User: Which surface of the target, a GNAT family N-acetyltransferase, does this minibinder cover?

Target: MQQNPNLISKVQLKKATYSDKKNVFEWQTSSGVRKYFKQTAIPTWPEHCKWFEDTLKRADRTLYIINHDGNDIGTLRLDEIELNKYEVSILISPQAQGKGIGVAALNNITELKKHGTIIAEIRPDNLASITAFTKAGFTALTPSLYSLRIES

Starting binder: MKYEDLSVEEYEKKREEFEDKNEDELRKLFEEFAKKKGIKLTEEQLKIAMKIAIQIVFYKGDPEKFKKFLTEESLLEIIKKVLE

Predicted structure:
């Protein structure tokens, strides 16, 4: 599926480093982002630090920072749950929402993985996410489970 | 009926049955609404809007009575998101 490249500035995925720890915390704890989280408790800074540092060390999890025109505005995380099967989680800062950046970030997964299946668990009442994943070519397997098959 | 509890296989079967029966009518609903509001949708945008509508119908409603859940407010919300 094609984004509109003549209108869209560059959206890039960069592997997170330790310098991203504070921005990721601020994005994850913003009130506009947590509405659809499974977990309602807001992590403390020490809890976040442990999670973030573990995340950067895990071989089965890769955290990417979404950069739009030189500005870091969210995260995309891939968890390898089986050989060539990944779960994706995406988070866009409130200020960057509604601009097609999530779709562009999802489309960039094909630059990271050349084959396999990407799944996402999306709350059925989250119209914004349902729309973004559908525009990125994901297929709904159930009302809450979406899948994208990547070939070649 | 709660379609959110269906297995992948059960959901796929129900979705295919819905599409076989209702796809033309669903398309007409969006086309007529868009025309009424002066909104132009590409074929790709229309197909995306229809996919989203199907998910809403299965999540919130009864596919056999899907028009009950696809109000003008819902159609507008879907179209606005697709156009973003």

Advisor: It covers the target's helix from Leu127 to Lys135, the strand from Ala140 to Thr142, and nearby residues including Pro124, Pro143 and Tyr146. The binder's helix 1 lies against the strand, helix 3 meets the target helix, and helix 2 spans both. All structures and binding effects here are computed, not measured.

User: Suppose E84N were present, at the binder's tail. Would it become a poorer binder?

Advisor: Yes, a poorer one by prediction, so the starting design remains the current lead. Glu84 only grazes the target's Gly98 and Lys135, while the shorter, neutral Asn84 rests on Gly98 and hydrogen-bonds to its backbone. These contacts don't explain the decline.

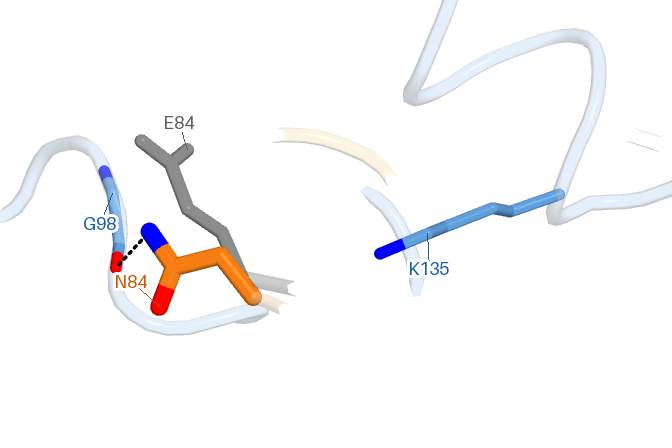
E84N beside Gly98 and Lys135, with the old side chain gray, the new one orange and target residues blue. These views use one predicted model apiece and draw its polar contacts as dashes; the text goes by what most predictions agree on, which may be fewer bonds.

User: Report the expected outcome of K81L, in helix 3.

Advisor: Likely improved, and this becomes the current lead. Lys81 lies against the target's Leu127 and Thr131. Leu81 keeps both, adds Ala128 and forms a backbone hydrogen bond to Lys135. The binder's Ile56 also reaches Leu127, and its Glu84 settles on Gly98. This largely nonpolar patch probably suits leucine better than a charged side chain.

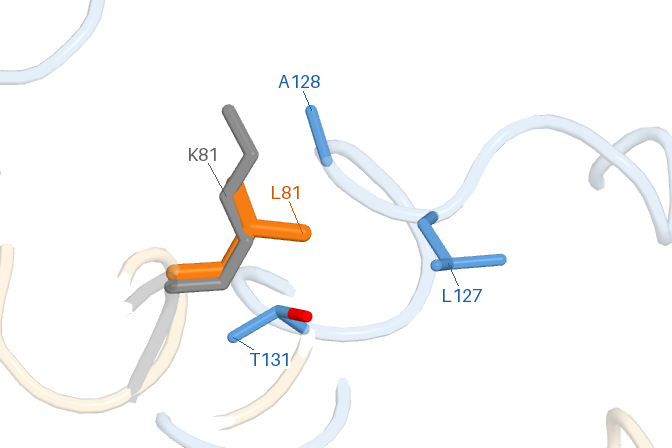
K81L with target residues Leu127, Ala128 and Thr131.

User: Does the E84Q variant bind more tightly than the current lead?

Advisor: No, predicted binding is essentially unchanged, and the swap is not kept. Like Glu84, Gln84 rests on the target's Gly98 and bonds through its backbone to Lys135. The negative charge appears dispensable.

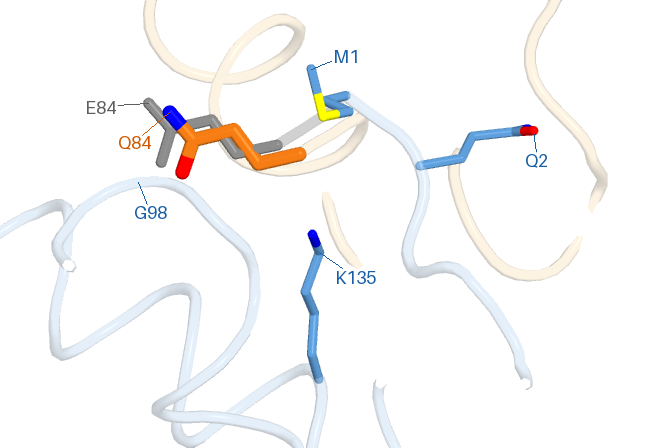
E84Q with target residues Gly98 and Lys135.

User: Does binding survive Y11M in helix 1, with I48S and I56V in helix 2?

Advisor: No, it is predicted to weaken sharply, and the variant cannot be placed reliably. In the current lead, Tyr11 covers the target's Leu141, Thr142 and Pro143, Ile48 meets Thr134 and Lys135, and Ile56 meets Leu127. Losing a ring and trimming both isoleucines may remove too much packing surface, though no swap can be singled out.

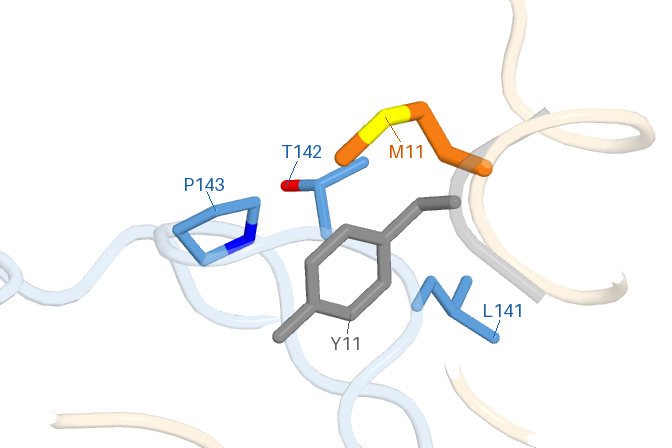
Y11M, overlaid on the earlier pose, with target residues Leu141, Thr142 and Pro143.

User: Do L6I, V8I and Y11K, in and just before helix 1, weaken or strengthen the grip?

Advisor: They weaken it greatly in the model. Ile6 loses leucine's faint contact with the target's Thr142, and Ile8 stays on Leu141. Lys11 retains only Leu141 from tyrosine's footprint. The binder shifts, and its Gln55 gives up a hydrogen bond to the Thr142 backbone while gaining one to Thr134. Tyr11's flat ring may help hold the binder in register, but its role is not isolated.

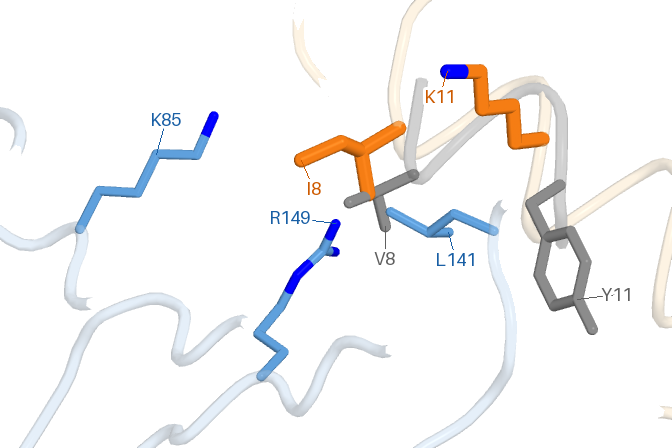
Y11K and V8I near target residue Leu141, with the old binder overlaid on the new pose.

User: Hypothetically, would Y3W, in the opening loop, make binding worse or better?

Advisor: Worse, by prediction, so Tyr3 stays. Tyrosine just brushes the target's Pro143, whereas the larger tryptophan lies against Pro124, Pro143 and Ser144. The added contact leaves the loss unexplained.

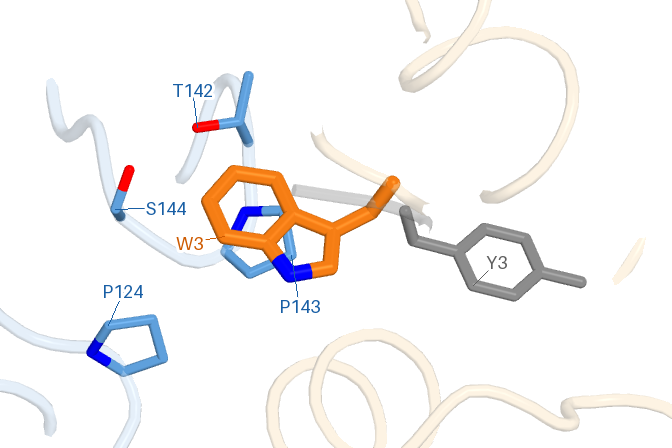
Y3W with target residues Pro124, Pro143 and Ser144.

User: Suppose helix 2 carried I48L, K51E and Y59W. Would binding suffer?

Advisor: Yes, the prediction is far poorer. Each keeps its target partners: Leu48 has Thr134 and Lys135, Glu51 has Thr134, and Trp59 has Pro124 and Asp125. Elsewhere, the binder's Arg15 loses its hydrogen bond to the target's Ala140 backbone, Gln55 leaves Ala140, and Ile52 leaves Ile130. The altered shapes or reversed charge may unsettle these neighbors.

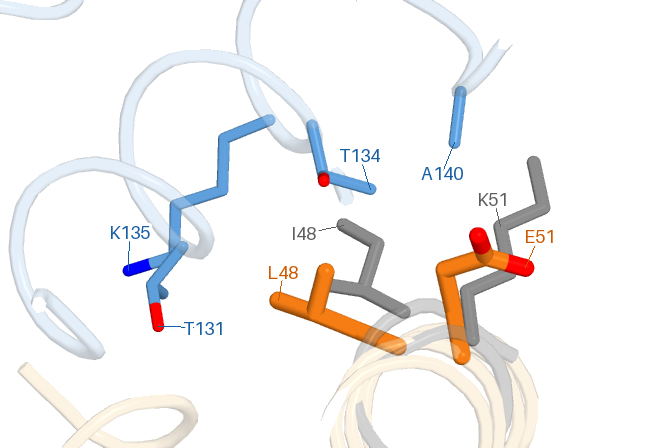
I48L and K51E with target residues Thr134, Lys135 and Ala140.

User: What outcome is expected for V8A, L81F and E84Y together?

Advisor: Likely severely impaired, with no trustworthy placement of the binder. Alanine offers less than Val8 to the target's Leu141. Bulky rings replace Leu81, on the target helix, and Glu84, beside Gly98. Lost packing and crowding are both plausible, but uncertain.

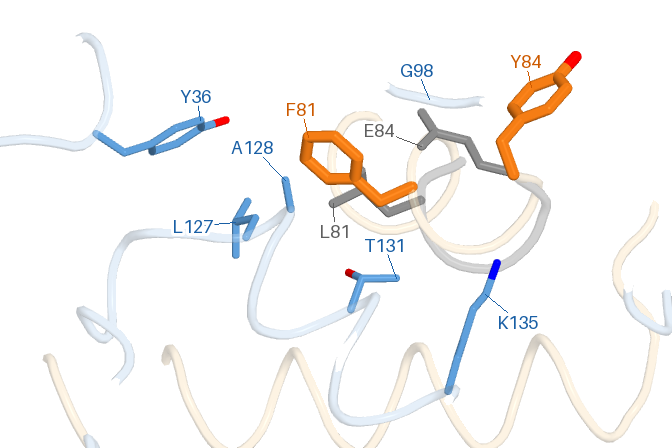
L81F and E84Y with target residues Gly98, Leu127, Ala128, Thr131 and Lys135.

User: With R15H, I52L and E84D, does the binder hold more tightly?

Advisor: No, computed binding is much weaker. His15, in helix 1, lacks arginine's reach and loses the bond to the target's Ala140 backbone. Leu52 still meets Ile130 and Thr131, but the shorter Asp84 only skims Gly98 and Lys135. The binder's Gln55 also loses its bond to the Thr142 backbone, so looser anchoring along the strand may contribute.

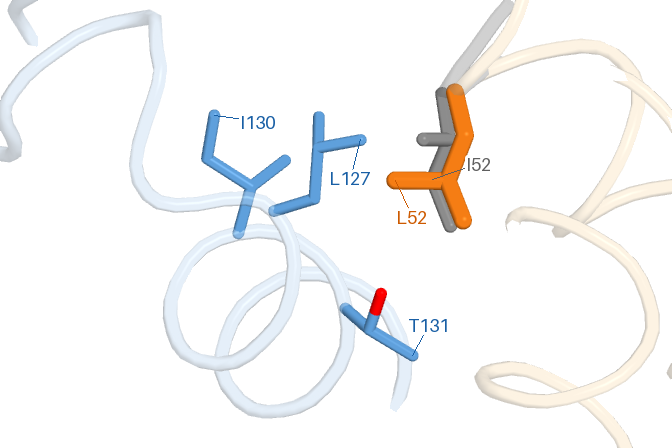
I52L with target residues Leu127, Ile130 and Thr131.

User: Does binding come through L81V intact?

Advisor: No, it weakens greatly in the prediction. Val81 keeps the target's Leu127 and Thr131 but loses Ala128 and the backbone bond to Lys135, and the binder's Ile56 comes off Leu127. Being nonpolar is evidently not enough. Valine is shorter and less suited to a helix, which probably undoes leucine's fit.

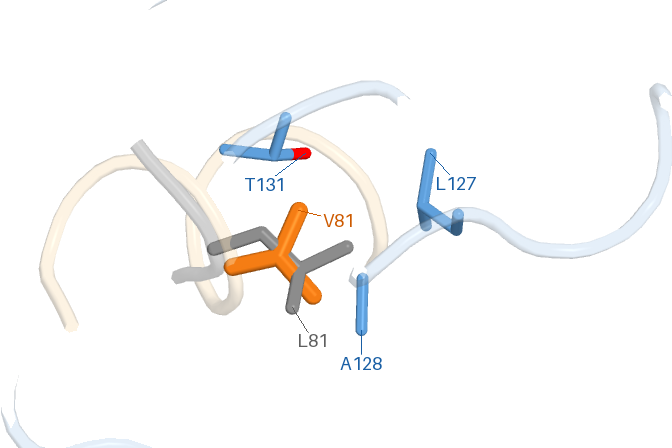
L81V with target residues Leu127, Ala128 and Thr131.

User: Would I48L, Q55L and E84H loosen or tighten the grip?

Advisor: Loosen it considerably, according to the model. Leu48 keeps isoleucine's partners. Gln55, in helix 2, hydrogen-bonds to the target's Thr142 backbone and Tyr146, which leucine cannot do, and Leu55 makes only glancing contact. His84 sits loosely, and Leu81 loses its bond to the target's Lys135. The missing amide is a plausible cause, though it is not tested alone.

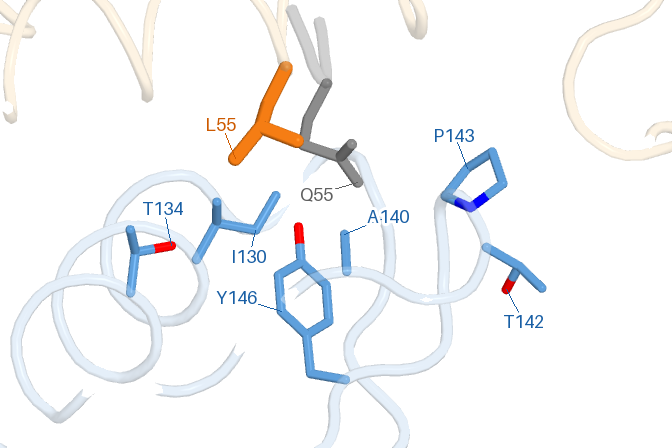
Q55L with target residues Ala140, Thr142 and Tyr146.

User: Would K51R, L81H and E84Y make the binder worse or better?

Advisor: Far worse, as modelled. Arg51 stays on the target's Thr134. His81 keeps leucine's packing partners but loses the bond to Lys135, while Tyr84 keeps its own bond there but leaves Gly98. The binder's Ile56 and Tyr59 lose Leu127 and Asp125 respectively. A polar ring may sit poorly on the patch that leucine covers.

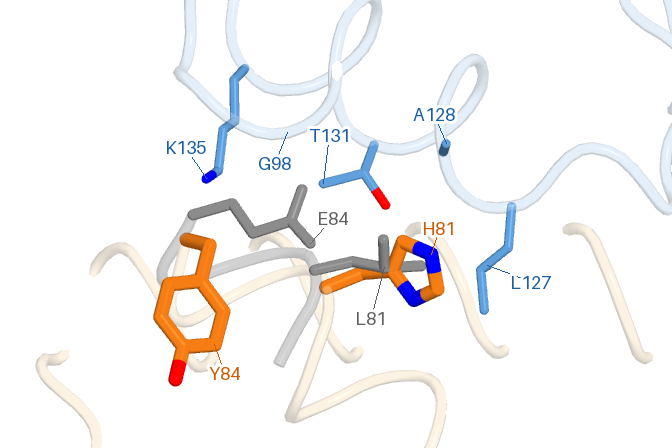
L81H and E84Y with target residues Gly98, Leu127, Ala128, Thr131 and Lys135.

User: Suppose I52W, Q55H and E77F were present. Would it be a poorer binder?

Advisor: Yes, much poorer by prediction, and its position on the target is uncertain. In the current lead, Ile52 fits against the target's Ile130 and Thr131, Gln55 bonds to Thr142 and Tyr146, and Glu77 in helix 3 touches Leu127. Rings at all these sites may be too bulky to let the helices meet.

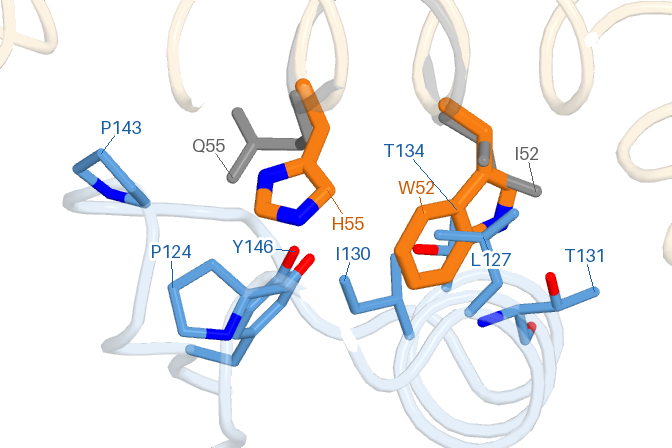
Q55H and I52W, overlaid on the earlier pose, with target residues Ile130, Thr131 and Tyr146.

User: Report the expected outcome of V8Y, I52V and Y59W.

Advisor: Likely improved, and all three carry forward into the current lead. Val8 touches only the target's Leu141, while Tyr8 spreads across Leu141, Thr142 and Leu145. The smaller Val52 retains Ile130 and Thr131, and Trp59 retains Pro124 and Asp125. The binder's Glu4, in the opening loop, gains hydrogen bonds to Thr142 and Ser144. Broader cover of the strand may help, but the credit belongs to the set, especially as Y59W also appears in an earlier round with a much poorer prediction.

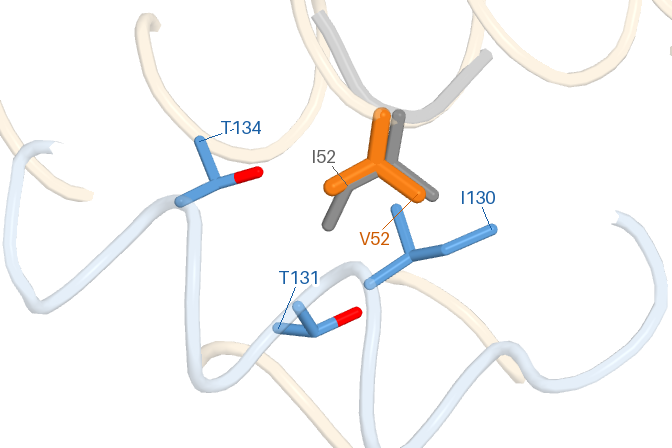
I52V with target residues Ile130, Thr131 and Thr134.

User: Does a variant with Y11P, Q55M and E84M bind more tightly than the current lead?

Advisor: No, predicted binding is far weaker. Proline, which tends to disrupt helices, reduces Tyr11's broad contact to a slight touch on the target's Leu141. Met55 lies against Thr139, Ala140 and Tyr146 without glutamine's hydrogen bonds, and the binder's Glu4 loses its bonds to Thr142 and the Ser144 backbone. Met84 keeps glutamate's contacts, so the other swaps are the likelier causes.

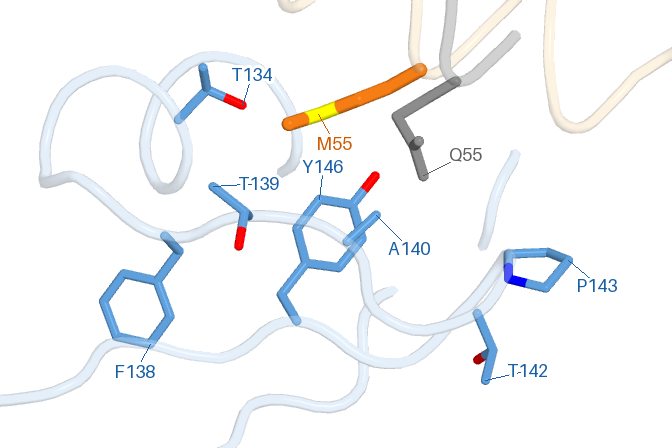
Q55M with target residues Thr139, Ala140, Thr142 and Tyr146.

User: Does binding survive E84K?

Advisor: Yes, it is predicted to be about the same, and Glu84 stays. Lys84 preserves the contact with the target's Gly98 and the backbone bond to Lys135. Even reversing the charge matters little, probably because that bond doesn't involve the binder's side chain.

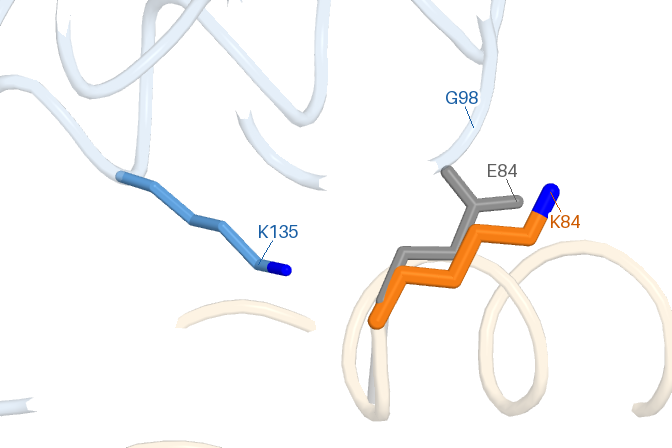
E84K with target residues Gly98 and Lys135.

User: Do Q55E, E77N and L83V weaken or strengthen the grip?

Advisor: They are expected to weaken it severely, and no dependable binding arrangement emerges. Glutamate has Gln55's shape but cannot donate a hydrogen bond, and it brings a charge up to the target's strand. In helix 3, Asn77 shortens a side chain that meets the target's Leu127, and Val83 replaces a leucine that hardly reaches Lys135. Any of these could contribute.

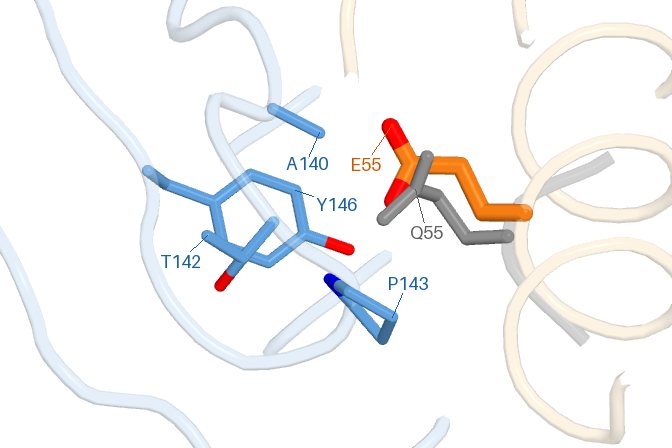
Q55E, overlaid on the earlier pose, with target residues Ala140, Thr142 and Tyr146.

User: Hypothetically, would Y3F, E4W and V82F be worse or better for binding?

Advisor: Much worse in the prediction, with the binder's placement in doubt. Tryptophan cannot reproduce Glu4's hydrogen bonds to the target's Thr142 and Ser144. Phe3 removes a hydroxyl near Pro143, and Phe82 adds bulk where helix 3 bonds to Lys135. The effects cannot be separated, and none is kept.

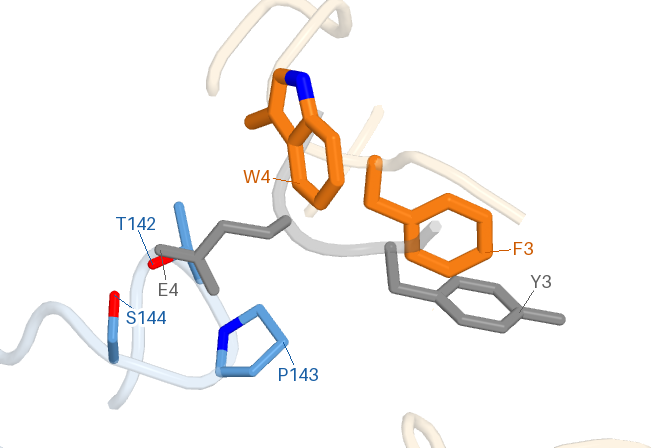
E4W and Y3F, overlaid on the earlier pose, with target residues Thr142, Pro143 and Ser144.

User: Which design is best overall?

Advisor: The one carrying V8Y, I52V, Y59W and K81L. It is predicted to bind far better than the start, with a confidently modelled interface.

Final binder: MKYEDLSYEEYEKKREEFEDKNEDELRKLFEEFAKKKGIKLTEEQLKIAMKVAIQIVFWKGDPEKFKKFLTEESLLEIIKLVLE

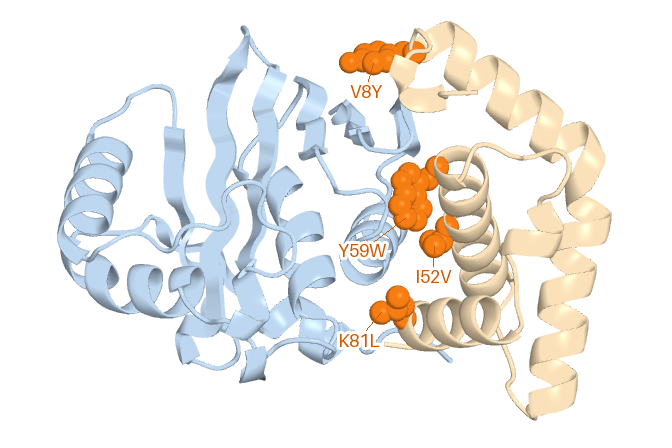
The final complex, with the target pale blue, the binder pale orange and changed side chains as orange spheres.

User: What does this target want from a binder?

Advisor: On the target helix, the predictions favor medium-sized nonpolar side chains. The clearest case is the binder's Leu81, over Leu127, Ala128 and Thr131, supported by Ile48, Val52 and Ile56.

On the strand and adjoining loops, they favor aromatic cover with well-placed hydrogen bonds. The binder's Tyr8 and Tyr11 cover Leu141 and its neighbors, and Trp59 covers Pro124. Its Arg15 bonds to the Ala140 backbone, Gln55 to Thr142 and Tyr146, and Glu4 to Thr142 and Ser144. Evidence for these positions comes from grouped swaps, so it is less firm.

Binder position 84 tolerates glutamate, glutamine or lysine. The predictions argue against asparagine there, valine at 81 and tryptophan at 3. More tentatively, they argue against rings at 52 or 81 and against replacing Tyr11 or Gln55.